# Side-chain swaps in a nanobody against an archaeal haloacid dehalogenase

The target, a sequence from a haloacid dehalogenase of a Candidatus Bathyarchaeota archaeon: MNNALEKIIKSATEDLRDREEARDEALGRARRARMLSKQAIQYLHTYETEKASENLEEASKLLSEIIDYADGHRELLFFNQVEDARQEFAEASILFSIN

The starting binder, a 122-residue nanobody: QVQLQESGGGLVQAGGSLRLSCAASGTTISIYSSGWYRQAPGKEREFVATITQFGSTNYADSVKGRFTISRDNAKNTVYLQMNSLKPEDTAVYYCAVALIFGGLKRGDADYWGQGTQVTVSS

In silico complex, binder last:
Amino acid sequence: MNNALEKIIKSATEDLRDREEARDEALGRARRARMLSKQAIQYLHTYETEKASENLEEASKLLSEIIDYADGHRELLFFNQVEDARQEFAEASILFSIN
Amino acid sequence: QVQLQESGGGLVQAGGSLRLSCAASGTTISIYSSGWYRQAPGKEREFVATITQFGSTNYADSVKGRFTISRDNAKNTVYLQMNSLKPEDTAVYYCAVALIFGGLKRGDADYWGQGTQVTVSS
């Protein structure tokens, strides 16, 4: 295998690893943000407003970090898990605003 | 649909005060993080202040201690109280909102107002 082909293969392999790492970081954050948002809704039902706001501040931070990982990996923004997390956060935020 | 309308800008002498208002329609402002940005001629738009939908505030270093962001949910309005104004504060000020706070940090807000001119003379 010539030197030029070896460089192409190594570059492609590193690019695939970068994409896998960005996906894993984004999906991990999405799952946690969704869980925090669900828990915040439960805190609101029991009138634990301070705990709800703490959860939602952290969920917002996690969702913001996904946007950072999507820089250069825009396909991450279209994953169902990311959209599910955004939706749960939006529902929790609306419930928070009317309590 | 969602609209943001700024008001309260104008001409003021250095050391003076202004209060900017951003009235929202077509939505409930309290579900968004809200922020104020400004753009002087020939410069990039810059962050001034934010308030999250949960109450946390953050300010640019250049305005800390002089500017205060607040909101009045009953009036569906976000405010920027600007005290001890300097000629360097001269800019068009824009109101912006985002559901996810990180959109505001990069100037990627969900909605923007049209802007209001603030001019501080010496």

The site was mostly helical, spanning target residues S53 to D71 and R86 to S97, with a mix of nonpolar side chains, small serines and charged groups. The starting nanobody could not be placed on the target with confidence. Every structure here was predicted, and every verdict on binding was computed from those structures rather than measured.

Each candidate was made from the current lead, the best design up to that point. Numbering runs sequentially along each chain and follows no antibody scheme. CDR1, CDR2 and CDR3 are the nanobody's binding loops.

## Candidate 1: T to W at position 52

With T to W at position 52 in place, the target was predicted to be engaged worse than by the current lead, still the starting design. The swap replaced a small hydroxyl-bearing residue in CDR2 with a bulky ring system. Neither version had a reliable pose, so contacts could not explain the loss.

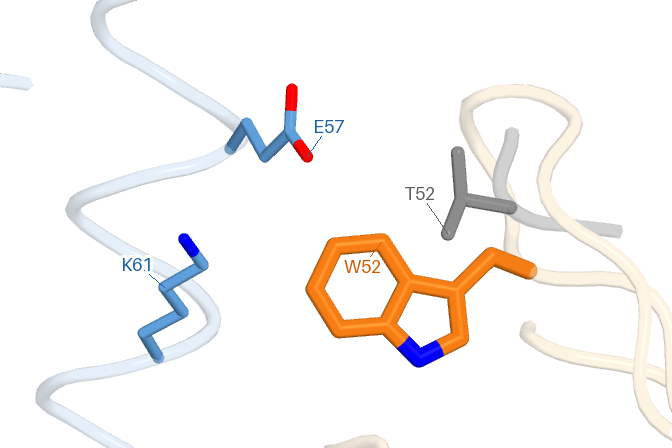
T to W at binder position 52 near target E57 and K61, with the old side chain gray, the new one orange and target residues blue. These views use one predicted model apiece and draw its polar contacts as dashes; some don't hold up in repeat predictions, and the text doesn't count them.

## Candidate 2: F to L at position 54, R to H at position 106

Swapping F to L at position 54 and R to H at position 106 weakened predicted binding. CDR2 lost an aromatic ring and CDR3 a dependable positive charge. The placement remained uncertain, and neither swap could be singled out.

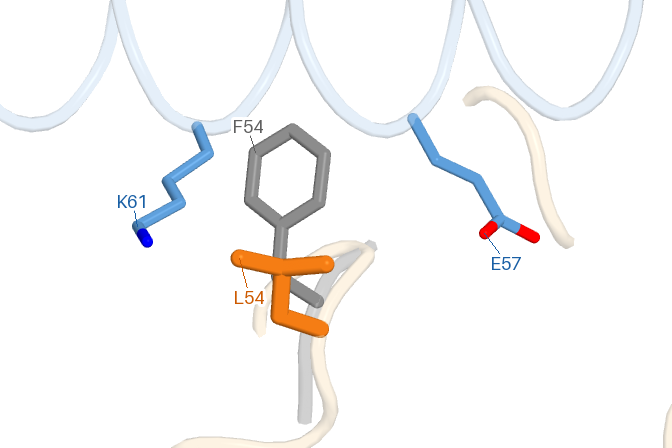
F to L at binder position 54 with target E57 and K61, the old binder laid onto the new pose.

## Candidate 3: F to L at position 54

After F to L at position 54 alone, modelled binding deteriorated. This swap was therefore unfavorable even with the binder's R106 intact. Leucine is nonpolar but lacks phenylalanine's broad, flat face, which may have mattered, although there was no trustworthy pose to confirm it.

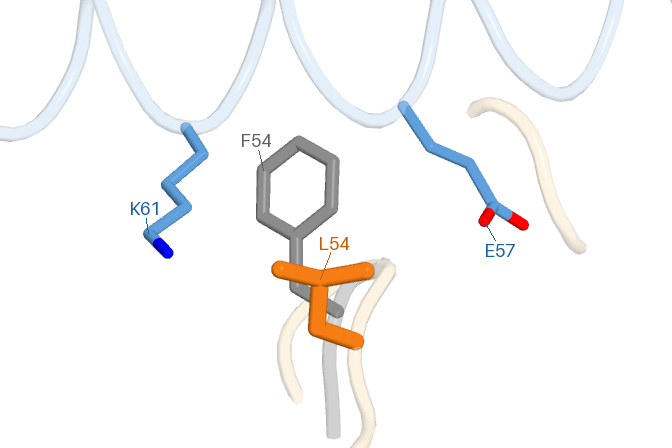
The lone swap of F to L at binder position 54 with target E57 and K61, the old binder laid onto the new pose.

## Candidate 4: F to Y at position 101

Predicted binding by the variant with F to Y at position 101 surpassed that of the current lead. A credible pose emerged, with Y101 in CDR3 grazing target S60 and S64. Tyrosine adds a hydroxyl to the ring, which may suit this polar patch, but such light contact did not fully explain the gain. This candidate became the current lead.

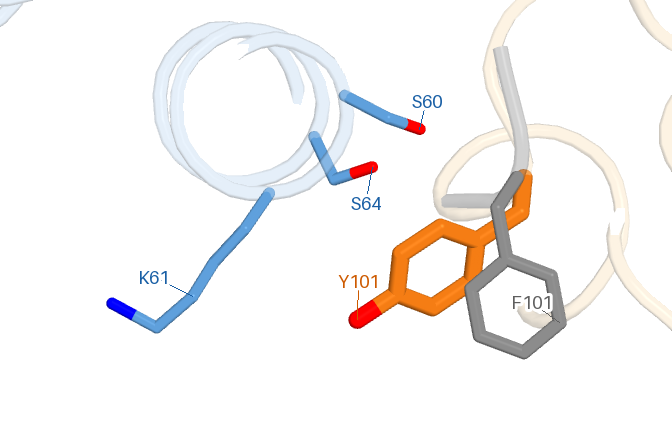
F to Y at binder position 101 beside target S60, K61 and S64.

## Candidate 5: Q to F at position 53

With Q to F at position 53 introduced, the computed affinity fell sharply. Q53 in CDR2 had only brushed target F89 and S93, yet with phenylalanine the pose became unreliable. A rigid ring may have fitted poorly where a flexible, polar side chain had sat, even with an aromatic neighbor on the target.

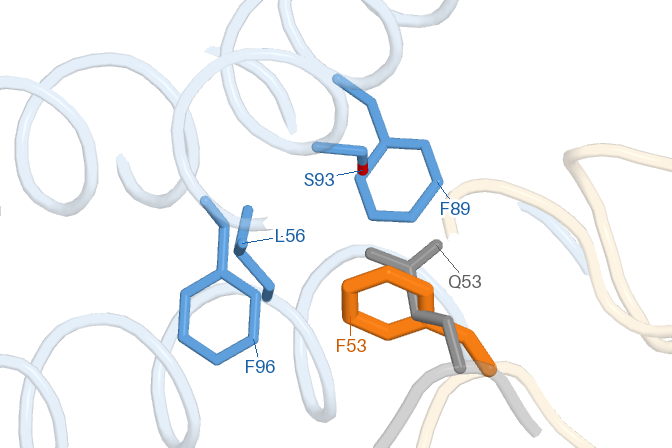
Q to F at binder position 53 with target L56, F89, S93 and F96.

## Candidate 6: I to M at position 100

For I to M at position 100, predicted binding deteriorated relative to the current lead. I100 in CDR3 had nestled against target L63, S64, I67 and F89, bridging both stretches of the site. Methionine left the placement in doubt. As it is also nonpolar, isoleucine's compact, branched shape probably mattered as well as its hydrophobicity.

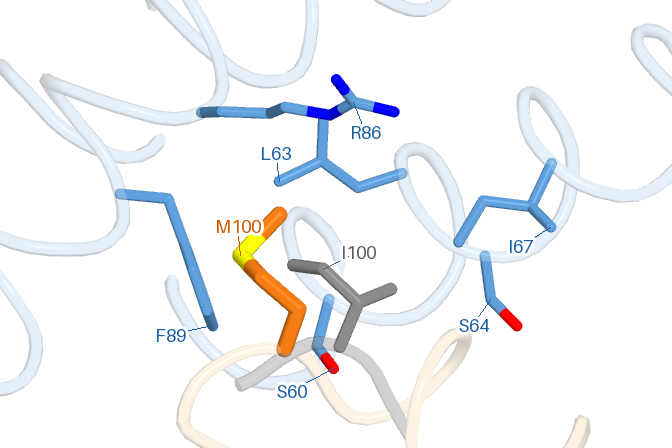
I to M at binder position 100 among target S60, L63, S64, I67, R86 and F89.

## Candidate 7: L to P at position 99

With L to P at position 99, the modelled binder engaged the target worse than the current lead did. L99 in CDR3 had rested on target F89 and A90, and the proline variant had no dependable pose. Proline has less nonpolar reach and constrains the backbone, and either could have been responsible.

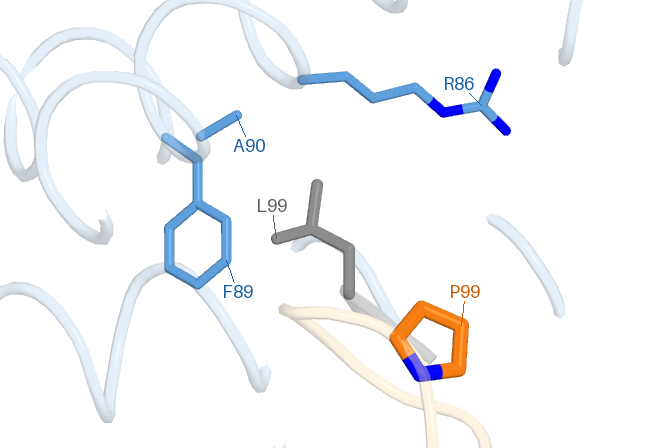
L to P at binder position 99 with target R86, F89 and A90.

## Candidate 8: Y to A at position 101, R to S at position 106

Swapping Y to A at position 101 and R to S at position 106 left predicted binding about as it was. A101 grazed target S60 and S64, as tyrosine had. The binder's R106 had formed salt bridges with target D68 and D71, whereas S106 merely brushed target I67.

Meanwhile, binder T52 gained a hydrogen bond to target E57, and binder F54 settled against target F89. These CDR2 contacts may have offset the lost charge pairing. The current lead was retained.

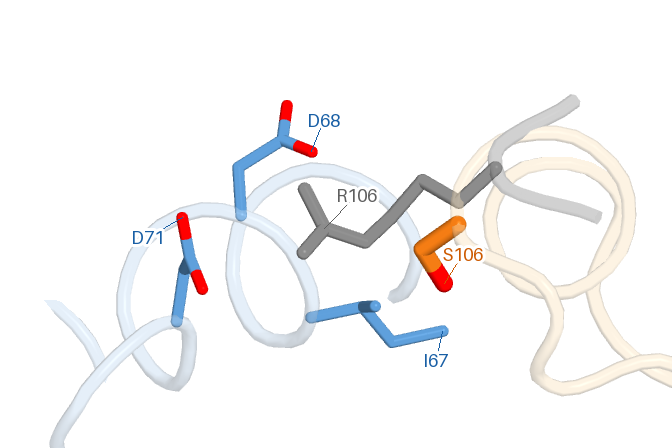
R to S at binder position 106 with target I67, D68 and D71.

## Candidate 9: G to A at position 103

Modelled binding improved after G to A at position 103. Both residues made only glancing contact with target I67, so the contacts did not account for the gain. Alanine restricts the backbone more than glycine and may have steadied CDR3. This candidate became the current lead, carrying Y101 and A103.

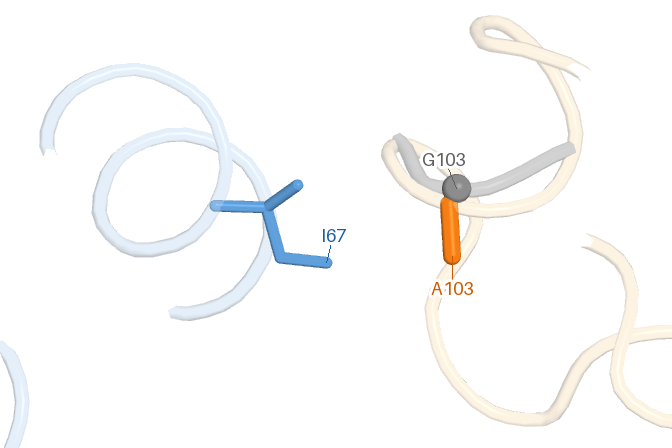
G to A at binder position 103 beside target I67.

## Candidate 10: L to T at position 99

Predicted binding by the variant with L to T at position 99 trailed far behind that of the current lead. Leucine had lain against target F89 and A90, while the shorter, more polar threonine left no convincing pose. Together with the proline result, this suggested that the patch needed a nonpolar side chain of leucine's reach.

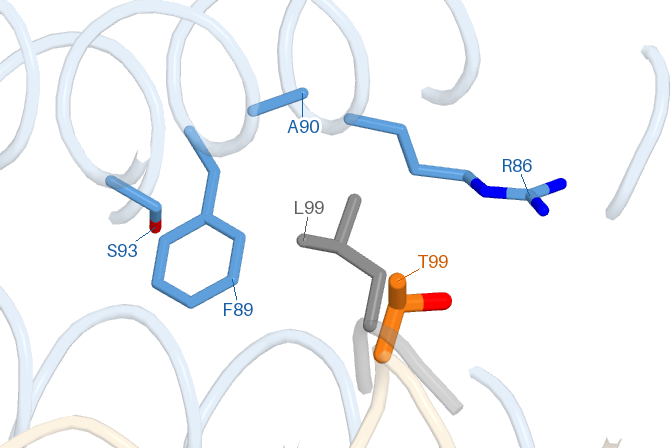
L to T at binder position 99 with target R86, F89, A90 and S93.

## Candidate 11: I to K at position 31

With I to K at position 31 introduced, the computed affinity fell. I31 in CDR1 had leaned on target I94, and lysine reached both I94 and A90. Binder S30 also gained a hydrogen bond to target S97, and binder Q53 pressed against target F89 and S93. The added contacts did not translate into a better design, perhaps because a charge is costly beside nonpolar residues.

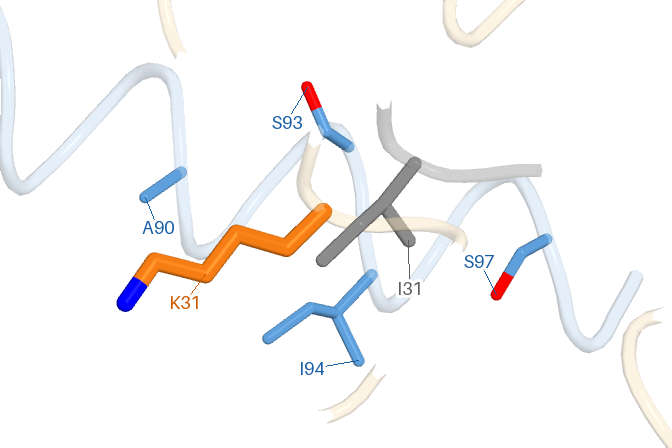
I to K at binder position 31 with target A90, S93, I94 and S97.

## Candidate 12: I to L at position 31, Y to L at position 101

For I to L at position 31 with Y to L at position 101, predicted binding stayed comparable to that of the current lead. L31 kept the contact with target I94, and L101 skimmed target S60 and S64, as tyrosine had. Binder T52 gained a hydrogen bond and close contact with target E57, and binder F54 met target F89. A ring at 101 again appeared dispensable, at least alongside another swap. The current lead stood.

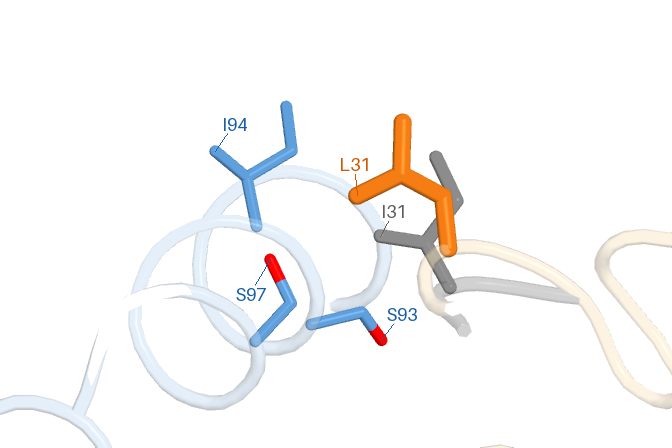
I to L at binder position 31 with target S93, I94 and S97.

## Candidate 13: G to Y at position 102

With G to Y at position 102 in place, the target was predicted to be engaged far worse than by the current lead. G102 in CDR3 had made a backbone hydrogen bond to target S64, and with tyrosine the pose could no longer be trusted. Such a close approach to the helix may have left little room for a side chain.

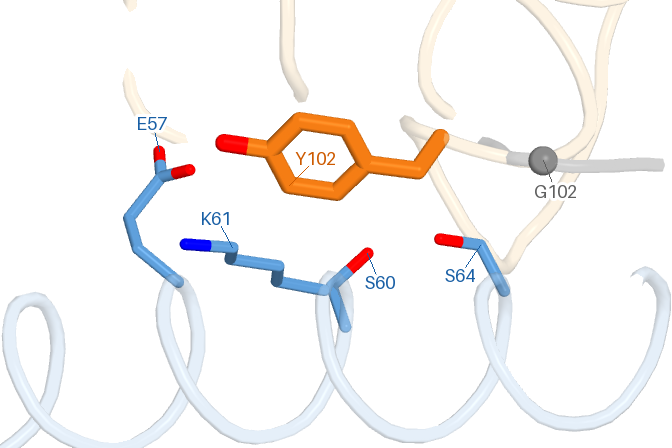
G to Y at binder position 102 with target E57, S60, K61 and S64.

## Candidate 14: I to R at position 100

Swapping I to R at position 100 weakened modelled binding. The pose shifted, and of isoleucine's target partners, L63, S64, I67 and F89, arginine kept only I67. Binder L99 lost target F89 and A90, and binder G102 lost its hydrogen bond to target S64.

New contacts of binder T52 with target E57 and binder F54 with target F89 did not compensate. A long, charged side chain apparently could not occupy this largely nonpolar spot without displacing its neighbors.

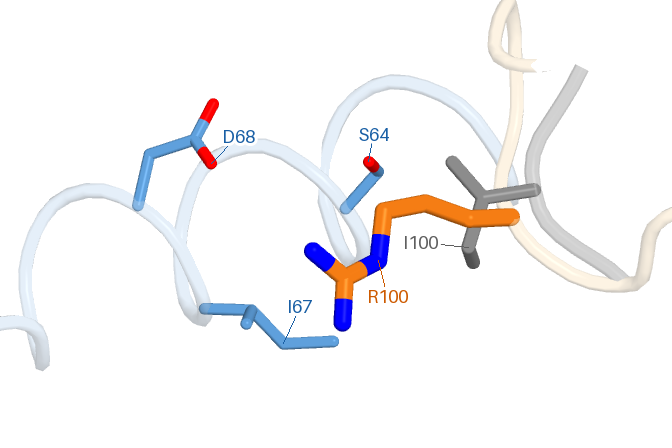
I to R at binder position 100 with target S64, I67 and D68, the old binder laid onto the new pose.

## Candidate 15: G to S at position 102

After G to S at position 102, predicted binding deteriorated greatly. Glycine's backbone had bonded to target S64, whereas the serine variant could not be placed reliably. Since a small side chain fared as badly as a large one, the position probably required glycine's lack of bulk or its unusual backbone freedom.

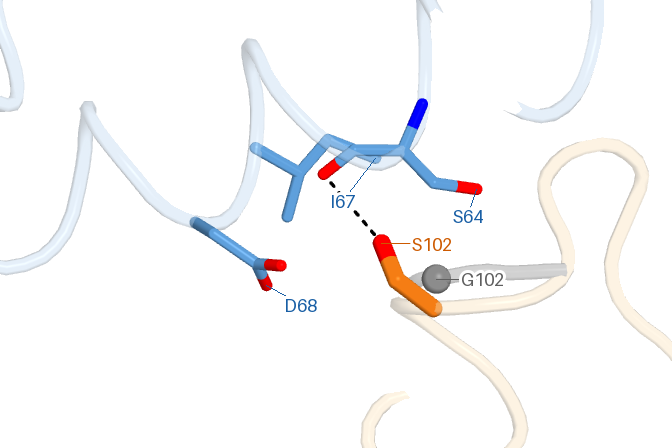
G to S at binder position 102 with target S64, I67 and D68.

## Candidate 16: I to L at position 31

Computed binding by the variant with only I to L at position 31 trailed that of the current lead by a wide margin. Isoleucine had contacted target I94, but leucine left the pose uncertain. The same swap had been tolerated alongside L101, so its effect seemed to depend on the rest of the binder. The contacts did not show why.

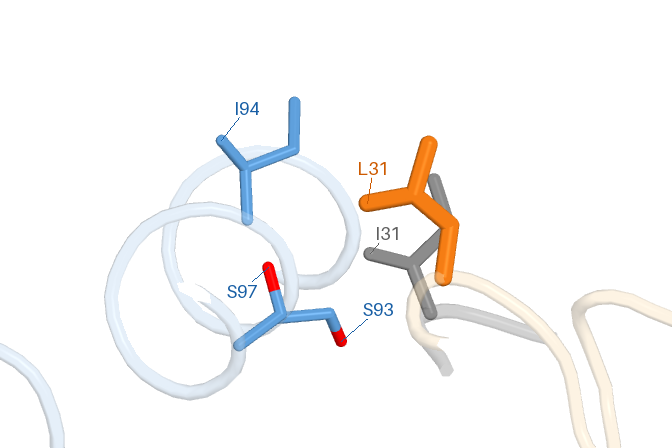
The lone swap of I to L at binder position 31 with target S93, I94 and S97.

## Candidate 17: I to T at position 31, S to A at position 34

With I to T at position 31 and S to A at position 34 introduced, the predicted affinity rose. T31, smaller than isoleucine but likewise branched near the backbone, still rested on target I94. Position 34, also in CDR1, had no consistent target contact before or after.

Binder T52 gained a hydrogen bond to target E57, binder S56 made a backbone hydrogen bond to the same residue, and binder F54 met target F89. The swaps may have helped seat CDR2, though neither could be credited alone. Both were kept.

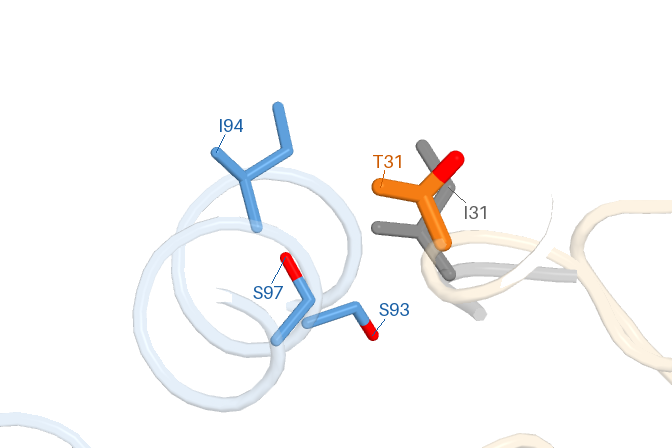
I to T at binder position 31 with target S93, I94 and S97.

## The resulting nanobody

Candidate 17 was the best design overall: QVQLQESGGGLVQAGGSLRLSCAASGTTISTYSAGWYRQAPGKEREFVATITQFGSTNYADSVKGRFTISRDNAKNTVYLQMNSLKPEDTAVYYCAVALIYGALKRGDADYWGQGTQVTVSS

It carried T31, A34, Y101 and A103. Its predicted binding was far better than that of the starting design, and its modelled interface was moderately confident.

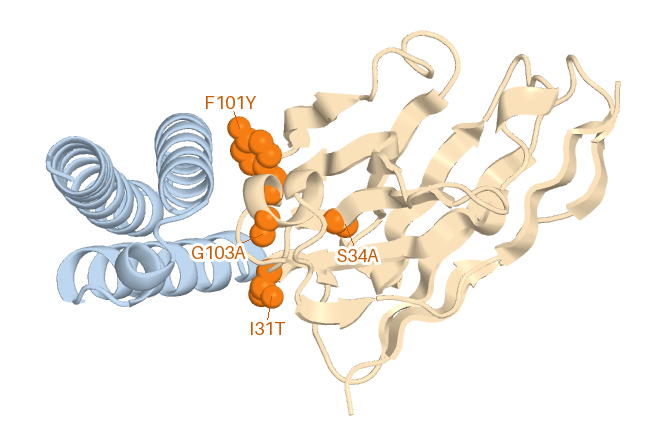
The whole final complex, with the target pale blue, the binder pale orange and side chains that differ from the start as orange spheres.

## What this target wants from a binder

The predictions favored a nonpolar anchor in CDR3, with leucine at 99 against target F89 and A90, and branched isoleucine at 100 among target L63, S64, I67, R86 and F89. They favored glycine at 102, for its backbone bond to target S64, and alanine over glycine at 103. Tyrosine beat phenylalanine at 101 and finally lay against target S60, K61 and S64, though smaller residues were tolerated in paired swaps. Binder R106 complemented target D68 and D71, but one paired swap lost those salt bridges at no clear net cost.

In CDR2, the favored design had aromatic F54 against target L56, E57, F89 and F96, with small, polar T52 and S56 bonding to target E57. In CDR1, it had compact T31 on target I94, accompanied by A34.

The predictions argued against bulky rings at 52 and 53, leucine at 54, proline or threonine at 99, methionine or arginine at 100, either side chain tried at 102, and lysine or a lone leucine swap at 31. Extra contacts elsewhere did not make up for dislodging the CDR3 anchor.